The target is HicA from Micromonospora, the toxin of a bacterial toxin–antitoxin pair. Its site is a mostly helical surface where exposed aromatic side chains lie among polar and charged ones.

Target sequence: MDQEERLQEWYRRQYHFFVSSIDRLVEAMRRHQQNVAYNDLYGVCEHYFGKPRQAASSHAVFKMPWAGDPRVNIQNDKGKAKAYQVRQVLKAIDKKEAM

The binder is a nanobody (VHH), with the starting sequence: QVQLQESGGGLVQAGGSLRLSCAASGRISIRNIVGWYRQAPGKEREFVALIVFSTRTDYADSVKGRFTISRDNAKNTVYLQMNSLKPEDTAVYYCAAFRLSPLGGRGGFRVEDDYWGQGTQVTVSS

The two are predicted to dock like this:
Amino acid sequence: MDQEERLQEWYRRQYHFFVSSIDRLVEAMRRHQQNVAYNDLYGVCEHYFGKPRQAASSHAVFKMPWAGDPRVNIQNDKGKAKAYQVRQVLKAIDKKEAM
Amino acid sequence: QVQLQESGGGLVQAGGSLRLSCAASGRISIRNIVGWYRQAPGKEREFVALIVFSTRTDYADSVKGRFTISRDNAKNTVYLQMNSLKPEDTAVYYCAAFRLSPLGGRGGFRVEDDYWGQGTQVTVSS
Repeated sequence: MDQEERLQEWYRRQYHFFVSSIDRLVEAMRRHQQNVAYNDLYGVCEHYFGKPRQAASSHAVFKMPWAGDPRVNIQNDKGKAKAYQVRQVLKAIDKKEAM
Repeated sequence: QVQLQESGGGLVQAGGSLRLSCAASGRISIRNIVGWYRQAPGKEREFVALIVFSTRTDYADSVKGRFTISRDNAKNTVYLQMNSLKPEDTAVYYCAAFRLSPLGGRGGFRVEDDYWGQGTQVTVSS
């Protein structure tokens, strides 16, 4: 097996690990909205809604596939997400999955 | 431009410990997959440890129980704690950060934002 094939197998293994990690993370956030890492919430949002419409070191704004609420804006508070924004993201995920 | 900077390498006696750090320069945002890899002279680069999000980890069999990967999201830094070091752990250690997303069709996935550090030497003497 050449080096390029080994690299592709490695990336495929990591992708499956990543996808299962999103599912586990969303489940954990549904149980507990406090103390969620900002970077975790950001990654969940990117997975569901794509790259943010606006991004800075302290916040990100994601475009929703619908007009109006819920909107998804998340803020970095010294590495943590705000619990109410986690709840807003969860509502947005639920809405997207119902479409 | 994203740059990763490894630090913490050096010379240590067998049985000793080192802690490697991987810090991103600039305003690099989020990479959900961060890993450590190593390459000894004359060998291919090999996987060592992986962290996905804040807590989900995986390790190469050769380092399980001895190495621990962790991250500090406030500092945007990933660590590799290396305990019970052996001469066979001698290598240049690289950190890497990337996203993978699915492609349609038989390709399976694509690598987005694949960033590597320049490496830090770890030498374990007997």

Residues are numbered sequentially along each chain, without an antibody numbering scheme. All structures and outcomes here are computed predictions, and none has been tested experimentally. Each design is made from the current lead, initially the starting sequence, and compared with it.

The first design carries F109W in CDR3, where phenylalanine rests against target Y11 and R12. The edit is predicted to weaken binding. Tryptophan cannot be placed reliably, so contacts offer no explanation, although its larger ring may be hard to accommodate.

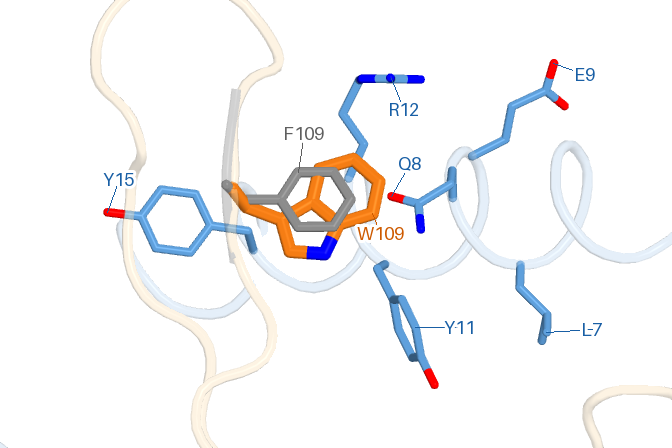
F109W beside target Y11, R12 and Y15, with the old side chain gray, the new one orange and target residues blue. These views use one predicted model apiece and draw its polar contacts as dashes; the text goes by what most predictions agree on, which may be fewer bonds.

V52R/F53Y/E112D alters two CDR2 residues and one in CDR3. Binder V52 touches target F17 and F18, binder F53 occupies a pocket of target F18, S21, I22, L25, D40 and G43, and binder E112 has no lasting contact. Swap in these edits and the nanobody ends up a far weaker predicted binder. Its pose is uncertain. Added charge and polarity may suit this hydrophobic patch poorly, but the edits are not separated here.

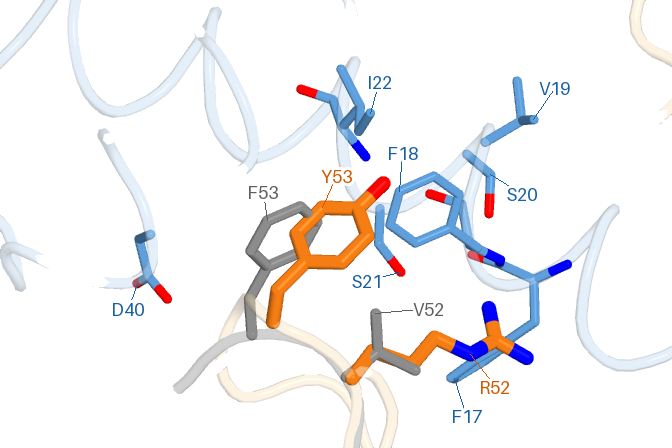
V52R and F53Y laid onto the earlier design's pose, near target F17, F18, S21, I22 and D40.

G107D replaces a CDR3 glycine that only grazes target R12. There is reason to expect that it makes binding neither stronger nor weaker. Aspartate finds no steady partner, which probably explains the indifference, though binder R99 now touches target K51. The edit is not kept.

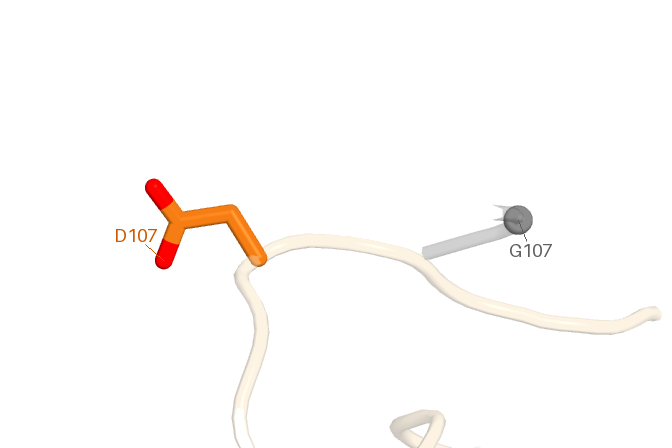
G107D, with the old binder laid onto the new pose and no target residue close enough to draw.

L100F enlarges a CDR3 residue lying against target Y11 and Y15. When it is introduced into the current lead, predicted binding improves, and the edit is carried forward. The ring keeps both tyrosines and reaches target Q14 and F18, plausibly covering more of the helix. Elsewhere, binder N32 gains a hydrogen bond to the backbone of target N39, while binder P102 leaves target Y15.

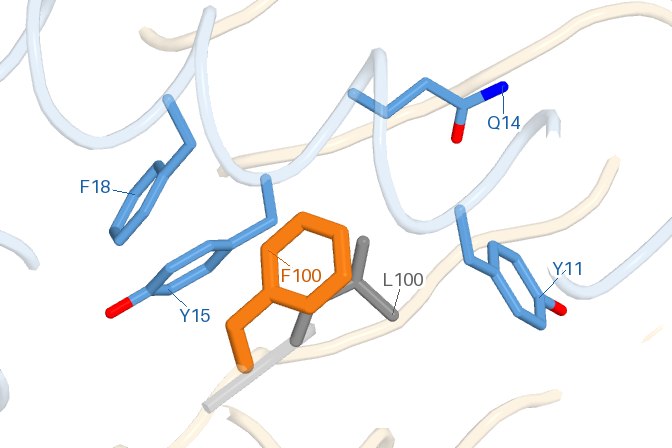
L100F among target Y11, Q14, Y15 and F18.

F53W changes the CDR2 ring seated between target F18, I22, L25 and their neighbours. The edit greatly weakens modelled binding. No dependable pose emerges, and one possible reason is that the indole is too large for the pocket.

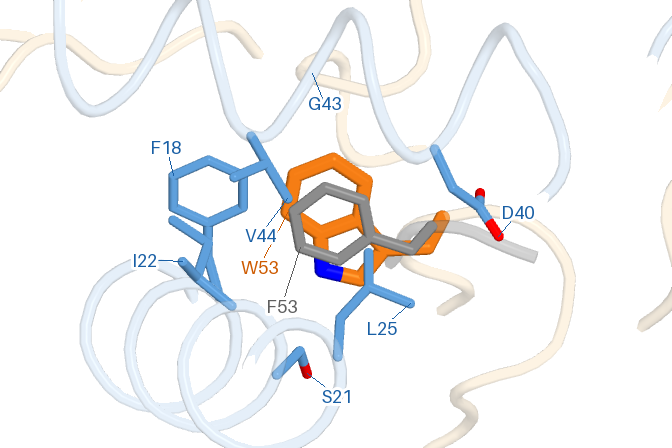
F53W with target F18, S21, I22, L25, D40 and G43.

F53M puts a flexible side chain in place of the same pocket-filling ring. Swap it in and the nanobody is predicted to end up a weaker binder. Methionine keeps most pocket contacts but misses target S21, and binder N32 and F47 lose their contacts with target N39 and W10, respectively. Hydrophobicity alone seems unable to replace the flat ring's shape.

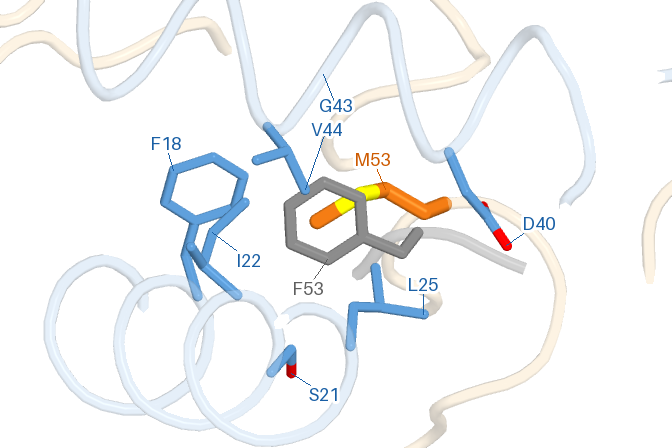
F53M with target F18, S21, I22, L25, D40 and G43.

L50T/R56F/F100L combines two CDR2 edits with a reversal in CDR3. Binder L50 touches target Q14, and binder F100 spans target Y11, Q14, Y15 and F18. Binder R56 lies along target F17, hydrogen-bonds to S21 and sits against the like-charged R24. There is reason to expect stronger binding from the combination, which becomes the current lead.

Binder T50 hydrogen-bonds to target Q14 and touches F17, binder F56 covers target F17, S21, R24 and L25, and the restored leucine contacts only the two tyrosines. A polar partner for Q14 and relief of charge repulsion probably offset the reduced reach at binder position 100, though this design cannot apportion the credit.

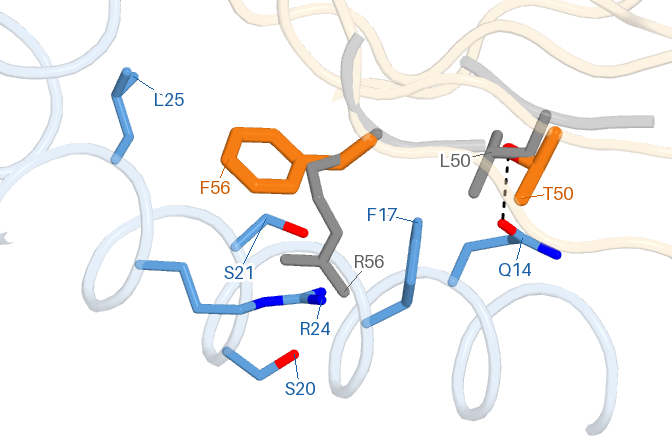
L50T and R56F beside target Q14, F17, S21, R24 and L25.

T55W adds bulk at a CDR2 position with no persistent target contact. When it is introduced into the current lead, computed binding is weakened. Tryptophan merely brushes target D40, and binder E44 no longer packs against target R6. The large ring apparently finds little surface to bury.

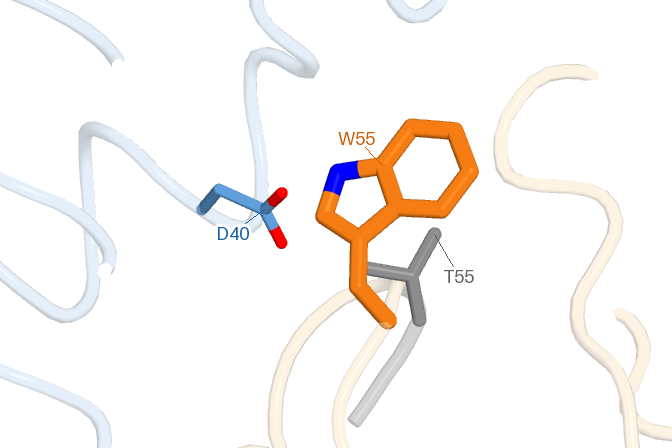
T55W near target D40.

T50L returns leucine to the position where threonine hydrogen-bonds to target Q14 and touches F17. The edit weakens predicted binding. Leucine contacts both residues but cannot form that bond. Binder Y37 bonds to Q14 instead, while binder D114 and W116 lose packing against target Y11 and W10, respectively. This isolates a benefit of threonine, probably due to its hydroxyl or smaller size.

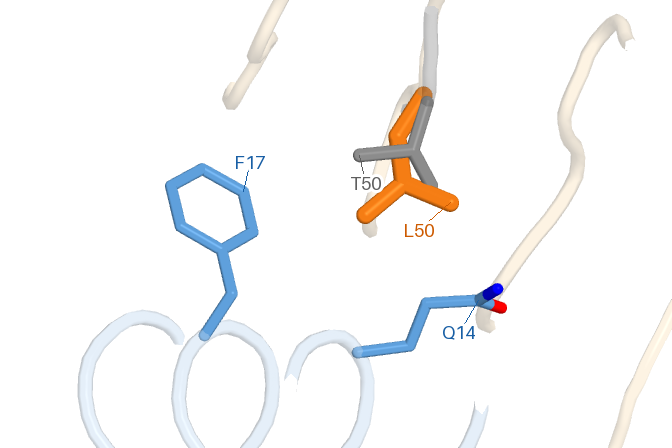
T50L beside target Q14 and F17.

R106P changes a CDR3 arginine that has no regular partner on the target. Swap it in and the nanobody is expected to bind much like the current lead, which is retained. Proline makes no steady contact either, suggesting that this part of the loop contributes little.

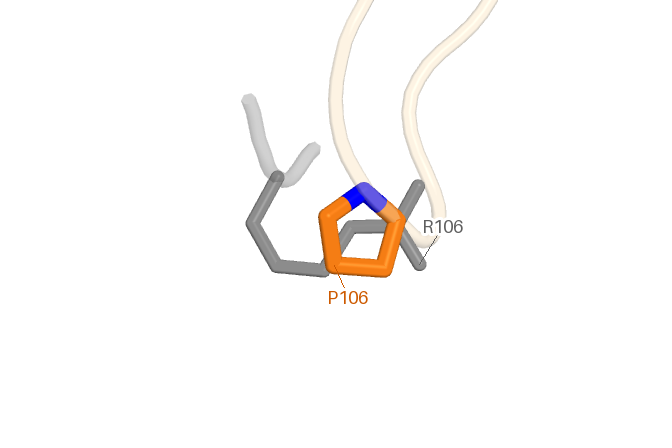
R106P, with no target residue close enough to draw.

V52L/F98Y/F109Y modestly enlarges three binder residues: V52 on target F17 and F18, F98 on target Y11 and Q14, and F109 on target Y11, R12 and Y15. There is reason to expect that these edits make binding far weaker. Their contacts all persist, and binder Y98 and Y109 even add hydrogen bonds to target Q14 and the R12 backbone, respectively. However, binder F53, D114 and W116 each lose some packing. Crowding is a possible cause, but no single edit can be blamed.

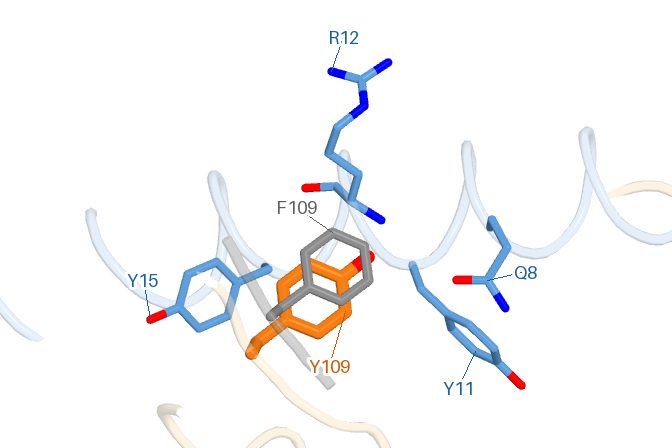
F109Y beside target Q8, Y11, R12 and Y15.

F53I substitutes a branched side chain for the ring in the pocket around target F18, I22 and L25. When it enters the current lead, modelled binding is weakened. Isoleucine misses target S21 and G43, and binder S54 loses its backbone hydrogen bond to target D40. Like methionine, it seems to fill the pocket incompletely.

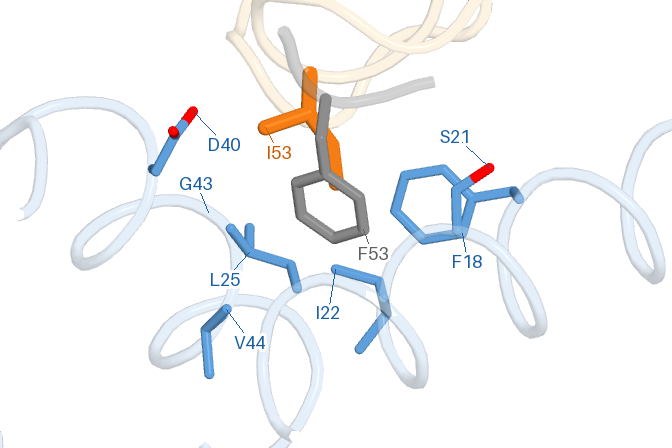
F53I with target F18, S21, I22, L25, D40 and G43.

R31N/S54H/F109L edits every CDR. Binder R31 touches target E46, binder S54 hydrogen-bonds to target D40 through both backbone and side chain, and binder F109 rests on target Y11, R12 and Y15. Together the edits are predicted to weaken binding. Binder N31 reaches target F18 and G43, and binder L109 keeps the old contacts while adding a backbone hydrogen bond to target Q8. Histidine, however, scarcely meets D40, which binder F53 also loses. Disruption around this target aspartate is a likely cost, though it is not isolated.

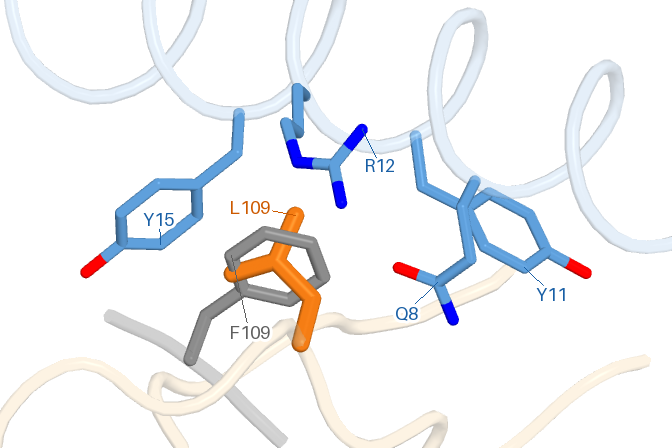
F109L beside target Q8, Y11, R12 and Y15.

I30V shortens a CDR1 residue that touches target N39 and Y42. Swap it in and predicted binding stays about that of the current lead, so the edit is not kept. Valine retains only N39, suggesting that the Y42 contact matters little.

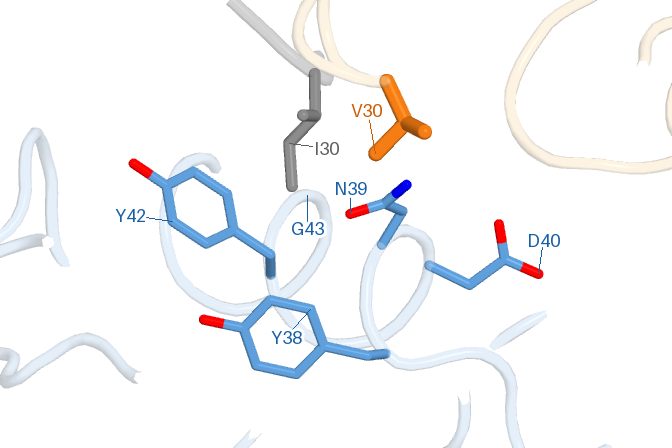
I30V near target Y38, N39 and Y42.

F98L removes a CDR3 ring lying against target Y11 and Q14. There is reason to expect that it makes binding stronger, and this design becomes the current lead. Leucine keeps Y11 and withdraws from Q14, which gains a hydrogen bond from binder Y37. Binder F47 also meets target W10, and binder N32 bonds to the target N39 backbone. Although a few other contacts lapse, the smaller side chain may let the framework settle more comfortably against the helix.

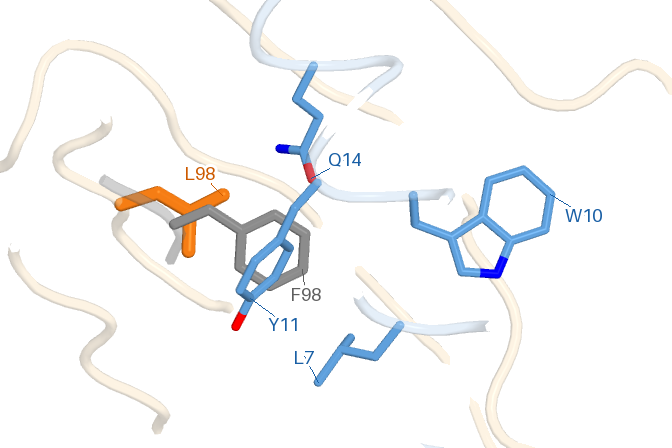
F98L among target L7, W10, Y11 and Q14.

F53Y, now on its own, adds a hydroxyl to the ring enclosed by target F18, S21, I22, L25, D40 and G43. When it is introduced into the current lead, predicted binding is greatly weakened. Tyrosine keeps every pocket partner except F18. The hydroxyl probably displaces the ring or is costly to bury, consistent with a snug, largely nonpolar pocket.

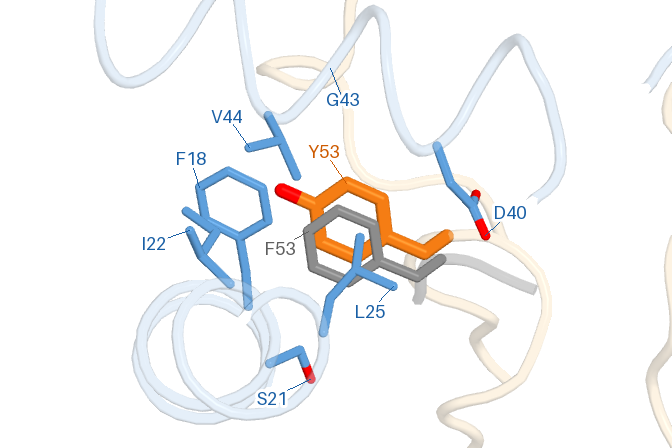
F53Y with target F18, S21, I22, L25, D40 and G43.

F56S/L98F/L100F changes the binder ring covering target F17, S21, R24 and L25, along with the leucines on target Y11 and Y15. The combination weakens computed binding. Serine retains only F17, binder F98 stays on Y11, and binder F100 spans Y11, Q14 and Y15, while the bond from binder Y37 to target Q14 disappears. Lost coverage at position 56 and the returning ring at 98 may both contribute.

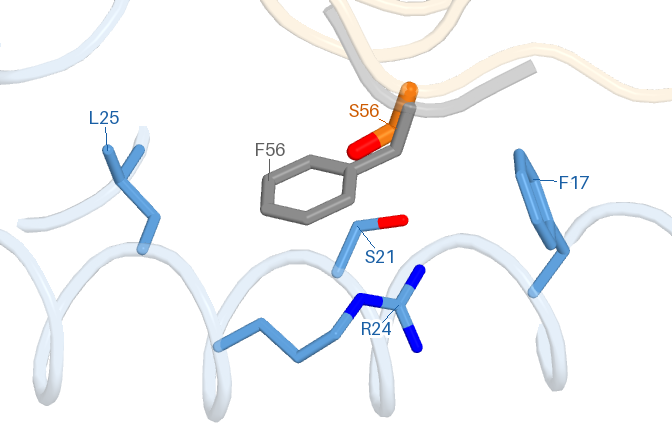
F56S beside target F17, S21, R24 and L25.

T55W/L98F/L100F replaces the same leucines, on target Y11 and Y15, together with a threonine that lacks a steady contact. Swap these in and the nanobody is predicted to end up a far weaker binder. Both phenylalanines contact the target as in the previous design, the new tryptophan skims target D40, and binder W116 loses its packing and hydrogen bond with target Y11. The combined bulk may disturb the fit, and any benefit from L100F does not make up for the other edits.

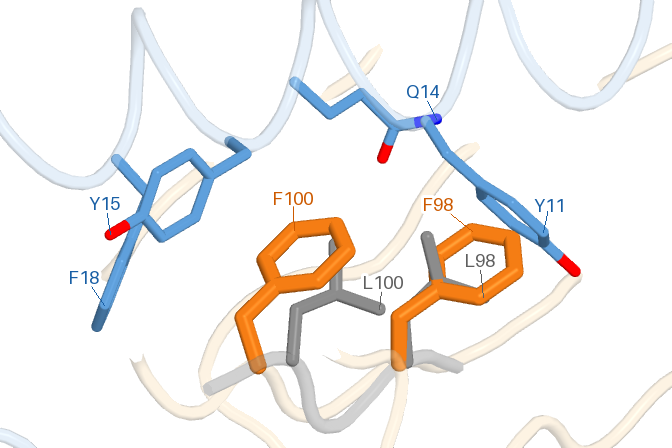
L98F and L100F among target Y11, Q14, Y15 and F18.

The best design overall carries L50T/R56F/F98L relative to the start. It is predicted to bind far better than the starting nanobody, with moderate confidence in the modelled interface.

Final sequence: QVQLQESGGGLVQAGGSLRLSCAASGRISIRNIVGWYRQAPGKEREFVATIVFSTFTDYADSVKGRFTISRDNAKNTVYLQMNSLKPEDTAVYYCAALRLSPLGGRGGFRVEDDYWGQGTQVTVSS

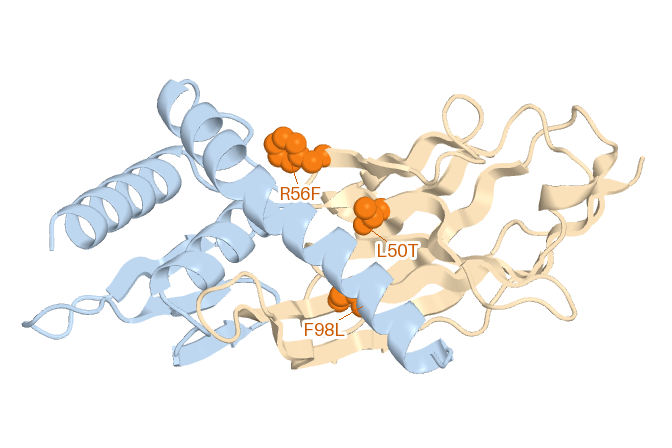
The whole final complex, with the target pale blue, the binder pale orange and the side chains of L50T/R56F/F98L as orange spheres.

For this target, the predictions favor an interface anchored by CDR2. Binder position 53 needs phenylalanine in the pocket around target F18, I22 and L25: methionine and isoleucine fare worse, and tyrosine and tryptophan far worse. Position 50 prefers threonine, a small hydrogen-bonding partner for target Q14. The favored arrangement also has binder V52 on target F17 and F18, binder S54 bonded to target D40, and an uncharged ring at binder position 56 beside target R24, although these preferences rest on combined edits.

In CDR3, the predictions favor moderately sized hydrophobic side chains over target Y11 and Y15, with leucine at binder position 98 and phenylalanine at 109. Position 100 is leucine in the best design, and phenylalanine there shows a benefit only as a single edit to the start. The edits at binder positions 30, 106 and 107 make little difference. The changes to avoid are any tested replacement of F53, tryptophan at 55 or 109, and enlarging several side chains at the interface together, even when doing so adds hydrogen bonds.